User: The target is a bacterial phosphomevalonate dehydratase small subunit-like domain-containing protein.

Target sequence: MNKIIIKGRPTMGGIAEGAAMVCPDSISGNSGGLGDLNGVVAERGNAAKGQSIKDKILVLPCSKGSTGFSAHCKSAQLMGMGPKGWILTKIDSRLGVAVASLNIPAVSDFEEVDPVEIIKDGDWVKVNGNTGIIEITRK

Starting nanobody, numbered sequentially rather than by an antibody scheme: QVQLQESGGGLVQPGGSLRLSCAASGSTSGINAMGWYRQAPGKQRELVAAIFRDGTTSYADSVKGRFTISRDNAKNTVYLQMNSLKPEDTAVYYCTAADVIASILYWGQGTQVTVSS

Expert: Every structure and every verdict on binding here comes from computation, not measurement.

User: The first round puts leucine in place of Val100, a CDR3 residue resting against target Lys74 and Ser75. What happens?

Expert: The predicted effect is negative, so the starting design remains the incumbent. The binder shifts, Leu100 meets target Leu37 instead, and binder Asn32 loses its hydrogen bonds to target Ala71 and Ser75. The longer side chain may not fit this arrangement, and new contacts from binder Tyr37 and Phe52 apparently do not compensate.

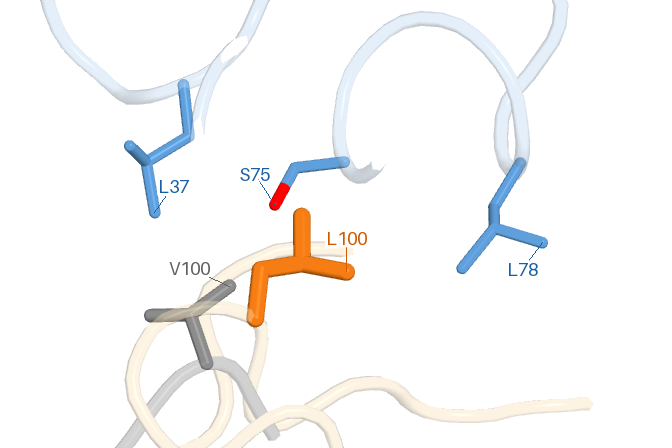
Leucine (orange) in place of Val100 (gray), with target Leu37, Ser75 and Leu78 (blue) and the old binder overlaid on the new pose. Only one of the repeated predictions is pictured each time, with dashes for its possible hydrogen bonds; some don't hold up in repeat predictions, and the text doesn't count them.

User: What about serine in place of Thr57 in CDR2, with threonine in place of Ile104 and alanine in place of Leu105 in CDR3? Thr57 has no lasting contact, the other two graze target Leu78, and Leu105 also brushes Met79.

Expert: The modelled interface improves, and all three swaps carry forward. Ala105 settles against target Met79, while Ser57 and Thr104 only skim target Gly35 and Leu78, respectively. Binder Tyr37, Leu47 and Ala50 leave Met79, and Leu47 and Phe52 gain contacts along the target's Asp36 to Asn38 loop. A smaller residue at 105 may let CDR3 approach the helix, but no swap can be credited alone.

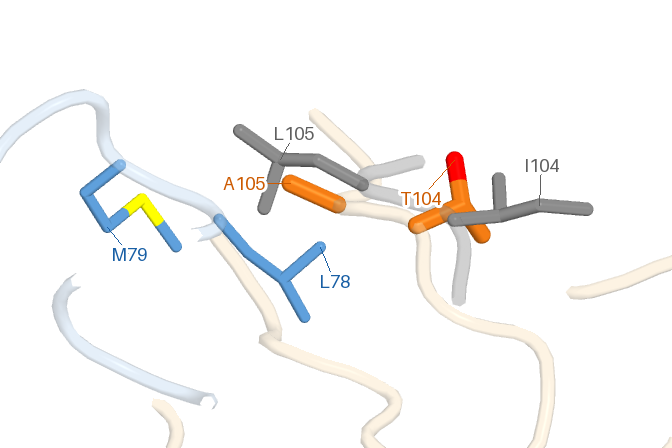
Alanine in place of Leu105 and threonine in place of Ile104, with target Leu78 and Met79.

User: And leucine in place of Phe52? This CDR2 ring now lies against target Gly35, Asp36, Leu37 and His72.

Expert: It outperforms the incumbent in silico and replaces it. Leu52 contacts target Ser31 and Asp36. Binder Ala33 gains contacts with Asp36 and Leu37, and binder Tyr37 hydrogen-bonds to the Leu37 backbone, although bonds to target Ala71 and His72 disappear. Removing the ring probably lets the target loop sit closer.

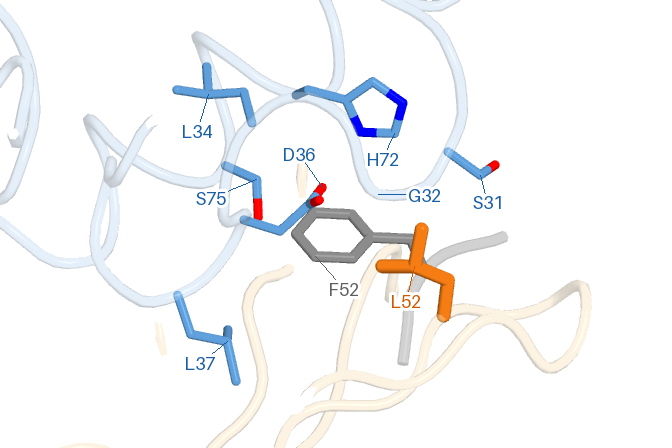
Leucine in place of Phe52, with target Ser31, Asp36, Leu37 and His72.

User: In CDR1, Asn32 now hydrogen-bonds to target Asp36. How does glycine in place of Asn32 fare?

Expert: It is expected to hurt badly and is dropped. No reliable binding arrangement emerges. Glycine removes the hydrogen-bonding side chain and loosens the backbone, and either could be responsible.

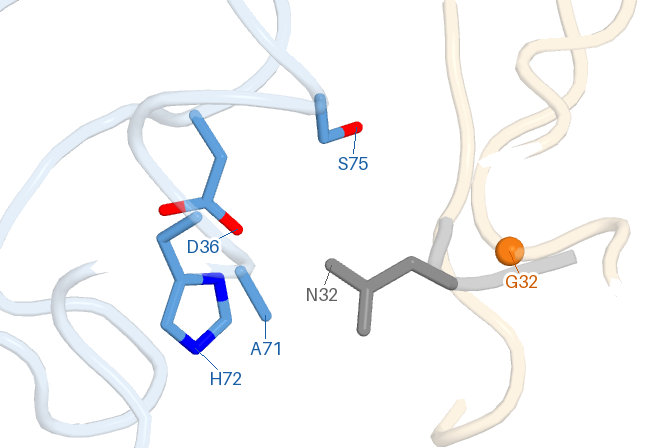
Glycine in place of Asn32, with target Asp36, Ala71, His72 and Ser75.

User: What about arginine in place of Asn32, facing that same aspartate?

Expert: The modelled interface deteriorates sharply, so Asn32 stays. Arginine forms a salt bridge with target Asp36, but the binder shifts, and its Ala33 and Tyr37 trade their loop contacts for target Met79. Together, the two rounds suggest that this position suits a compact polar side chain.

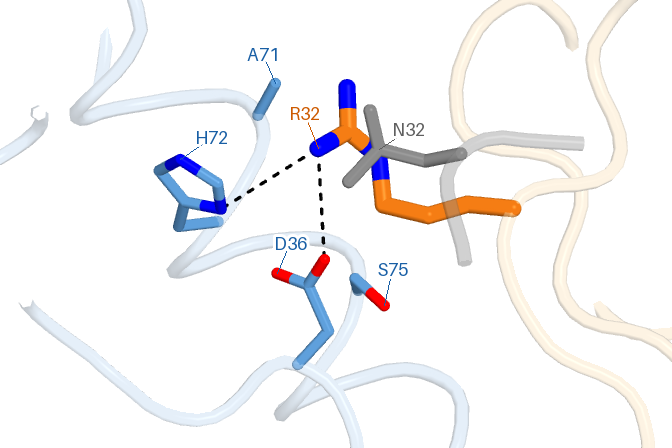
Arginine in place of Asn32, with target Asp36, Ala71, His72 and Ser75.

User: Suppose the present incumbent gets leucine in place of Val100, which still touches target Lys74 and Ser75.

Expert: The predicted effect is positive, making this the new incumbent. Leu100 keeps both contacts and also reaches target Ala71, while binder Ala105 regains contact with target Met79. The same swap hurt in the starting design, so the intervening changes presumably position the binder to use leucine's extra length.

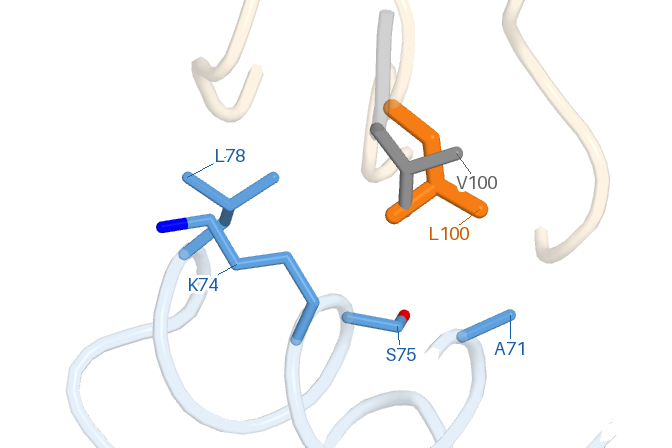
Leucine in place of Val100, with target Ala71, Lys74, Ser75 and Leu78.

User: How about arginine in place of Gly35, a CDR1 residue that just brushes target Leu37?

Expert: It underperforms by a wide margin in silico and is discarded. The binder has no dependable placement, perhaps because a long, charged side chain finds no room beside that nonpolar leucine.

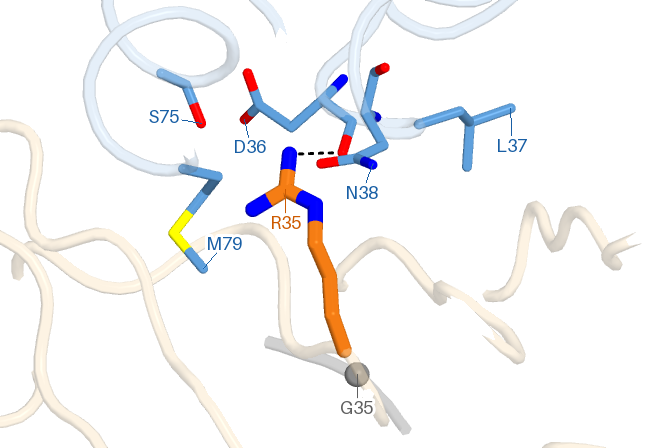
Arginine in place of binder Gly35, with target Asp36, Leu37, Asn38 and Met79.

User: This round combines leucine in place of Gly35 with, in CDR3, aspartate in place of Ala97 and arginine in place of Ser103. The old residues lightly touch target Leu37, Met79 and Leu78, respectively. What follows?

Expert: The predicted effect is strongly negative, and the incumbent stands. There is no trustworthy complex to inspect. Crowding at binder position 35 would agree with the previous round, but new charges beside nonpolar target residues could also be costly.

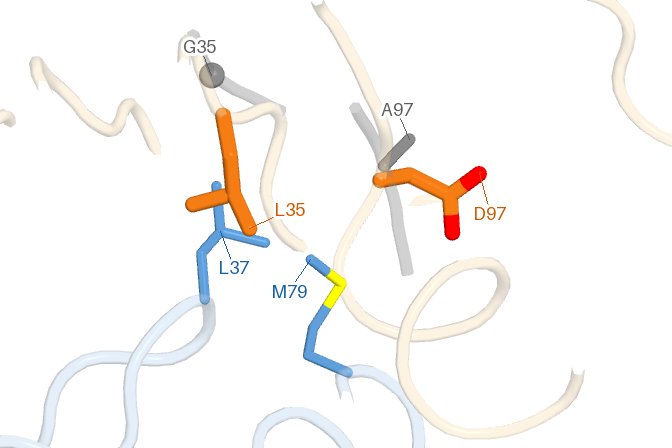
Leucine in place of Gly35 and aspartate in place of Ala97, overlaid on the earlier pose, with target Leu37 and Met79.

User: What of phenylalanine in place of Leu52, serine in place of Asp54 and arginine in place of Thr104? In CDR2, Leu52 contacts target Ser31 and Asp36, and Asp54 hydrogen-bonds to Ser31. Thr104 grazes target Leu78.

Expert: The combination is expected to hurt greatly and is not kept. The binder docks differently, with Phe52 against target Asp36, Leu37, Asn38, Met79 and Met81, Ser54 hydrogen-bonding to Asp36, and Arg104 lacking a steady partner. Disturbing the fit around target Ser31 may be the cause, though the swaps cannot be separated.

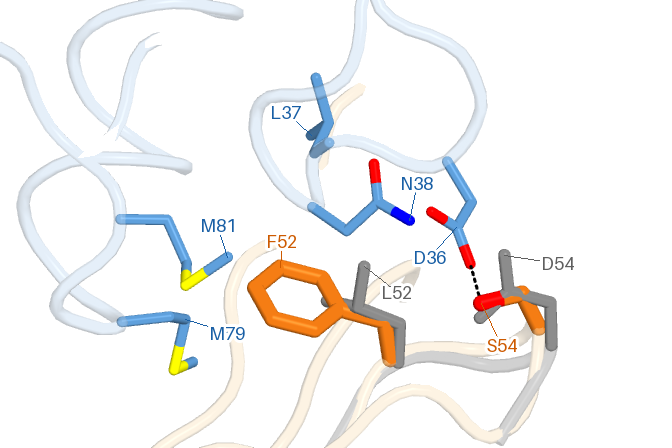
Phenylalanine in place of Leu52 and serine in place of Asp54, with target Asp36, Leu37 and Met79 and the old binder overlaid on the new pose.

User: And leucine in place of Ala50, serine in place of Thr96 and serine in place of Ala97? Ala50 in CDR2 rests on target Leu37, while in CDR3 Thr96 presses on target Met79 and Ala97 skims it.

Expert: The modelled interface deteriorates severely, so none carries forward. No convincing arrangement is found. Leucine may crowd target Leu37, while the serines offer Met79 less nonpolar surface.

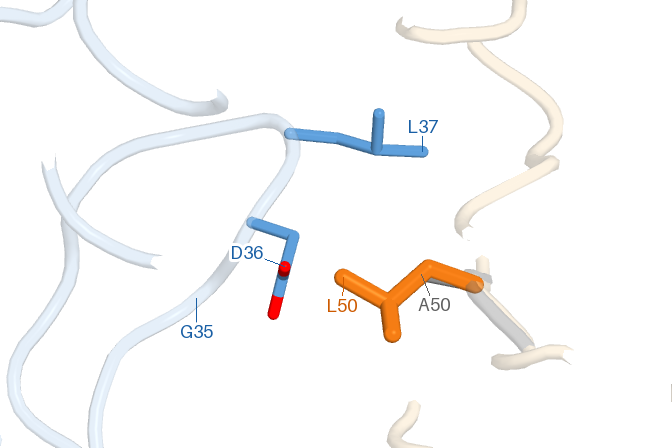
Leucine in place of Ala50, overlaid on the earlier pose, with target Gly35, Asp36 and Leu37.

User: Leu100 lies against target Ala71, Lys74 and Ser75. What does serine in place of Leu100 do?

Expert: Serine greatly underperforms in silico, and leucine stays. The binder's placement becomes uncertain. A short polar group probably cannot cover the alanine and the hydrocarbon stem of the lysine as leucine does.

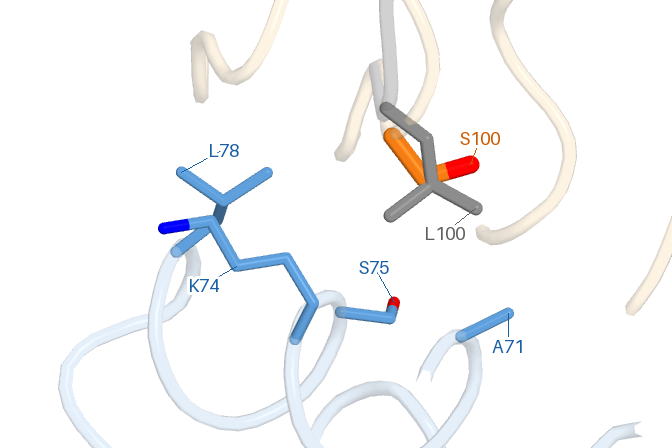
Serine in place of Leu100, with target Ala71, Lys74, Ser75 and Leu78.

User: What about leucine in place of Ala98, where CDR3 meets target Ser75 and Met79?

Expert: A large negative effect is predicted, so Ala98 remains. No credible complex forms. Alanine likely fills the available space already, and more bulk would push the helix away.

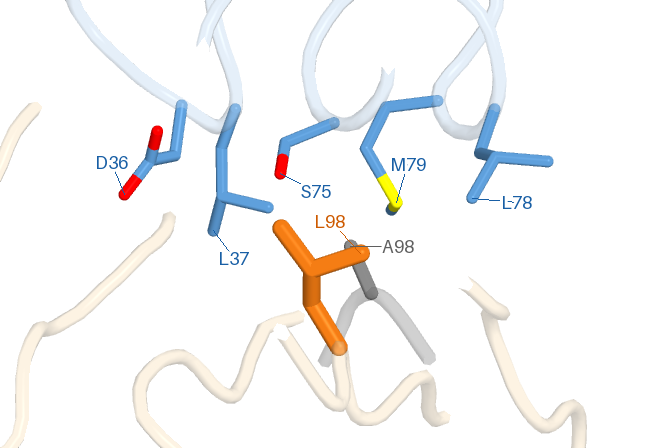
Leucine in place of Ala98, with target Leu37, Ser75, Leu78 and Met79.

User: And proline in place of Leu100, at its contact with target Ala71, Lys74 and Ser75?

Expert: That is expected to hurt substantially, leaving the incumbent unchanged. The binder shifts, proline keeps only the Ala71 contact, and binder Ala105 loses target Met79. Proline's short reach and constrained backbone plausibly both contribute.

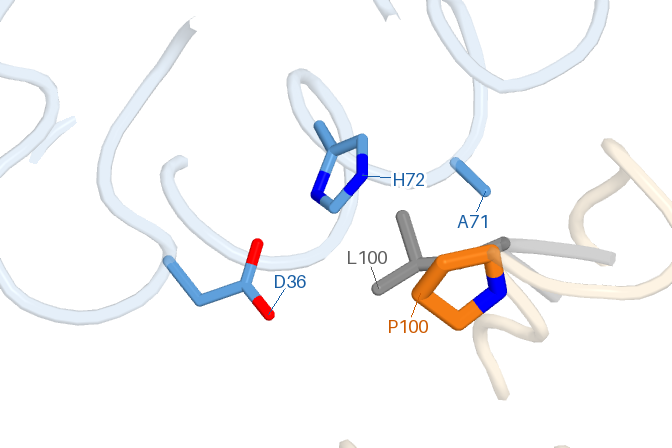
Proline in place of Leu100, with target Asp36, Ala71 and His72 and the old binder overlaid on the new pose.

User: How do glycine in place of Ala98, proline in place of Asp99 and tyrosine in place of Leu100 fare together? Ala98 contacts target Ser75 and Met79, Asp99 brushes target Leu78, and Leu100 covers target Ala71, Lys74 and Ser75.

Expert: The modelled interface deteriorates drastically, and the swaps are dropped. The binder cannot be placed reliably. Changing two packing residues and the backbone's flexibility at once may reshape CDR3, so tyrosine cannot be judged alone.

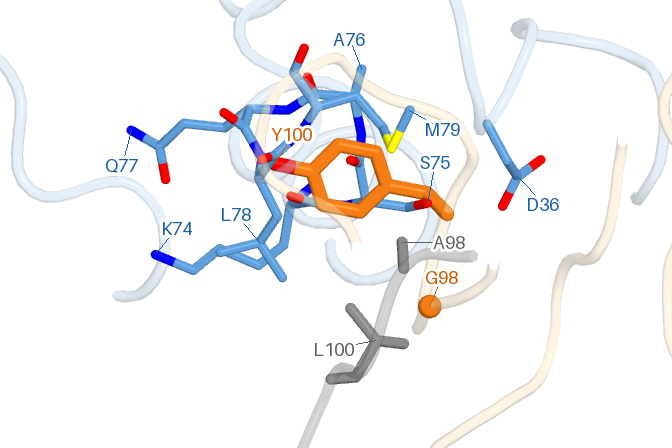
Tyrosine in place of Leu100 and glycine in place of Ala98, overlaid on the earlier pose, with target Lys74, Ser75, Leu78 and Met79.

User: What about serine in place of Leu52, glutamine in place of Thr96 and tryptophan in place of Ala105? Leu52 touches target Ser31 and Asp36, and the other two meet target Met79.

Expert: This set underperforms heavily in silico and is set aside. The binder adopts another orientation, with Ser52 on target Leu37, Gln96 on target Lys74, and Trp105 on target Lys74, Val97 and Ser101. The larger side chains may no longer fit around Met79, though losing Leu52 could matter too.

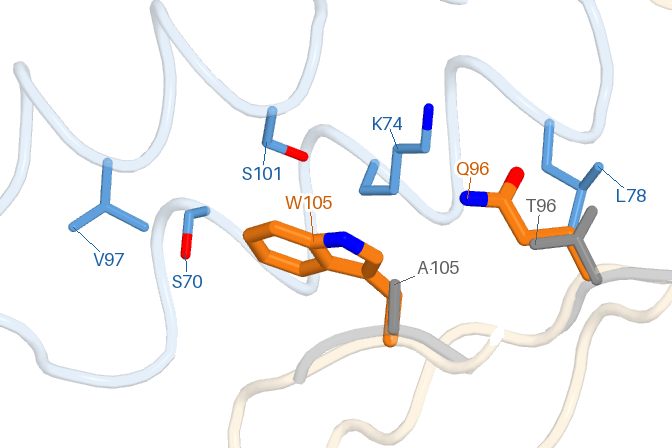
Tryptophan in place of Ala105 and glutamine in place of Thr96, with target Lys74, Val97 and Ser101 and the old binder overlaid on the new pose.

User: Which design comes out best overall?

Expert: The incumbent from round six, carrying Leu52, Ser57, Leu100, Thr104 and Ala105. It far outperforms the start in silico, and its interface is predicted with confidence.

Its sequence: QVQLQESGGGLVQPGGSLRLSCAASGSTSGINAMGWYRQAPGKQRELVAAILRDGTSSYADSVKGRFTISRDNAKNTVYLQMNSLKPEDTAVYYCTAADLIASTAYWGQGTQVTVSS

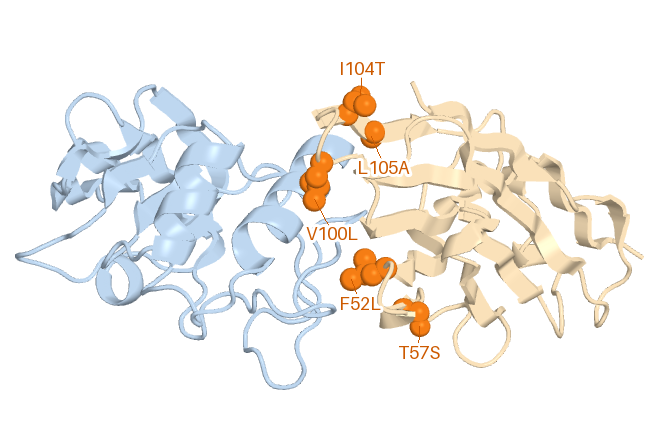
The final complex, with the target pale blue, the binder pale orange and side chains that differ from the start as orange spheres.

User: What does this target want from a binder?

Expert: The predictions favor a close fit to two patches. On the target's loop, Leu37 is met by binder Ala33, Leu47 and Ala50, and its backbone hydrogen-bonds to binder Tyr37. Target Ser31 takes a hydrogen bond from binder Asp54 and contacts Thr56 and Leu52, where leucine is preferred to phenylalanine.

On the target's helix, Met79 is surrounded by binder Thr96, Ala98 and Ala105, all compact, plus framework Trp107. Target Ala71, Lys74 and Ser75 favor an aliphatic side chain at binder position 100, with leucine best once the other retained swaps are present.

The predictions also favor keeping binder Asn32, and avoiding bulk at 35 and 98 or serine and proline at 100. Larger residues at 50, 96 and 105 look risky, though that evidence comes only from combined swaps. Even a new salt bridge is not expected to help if it pulls the binder off the target's loop.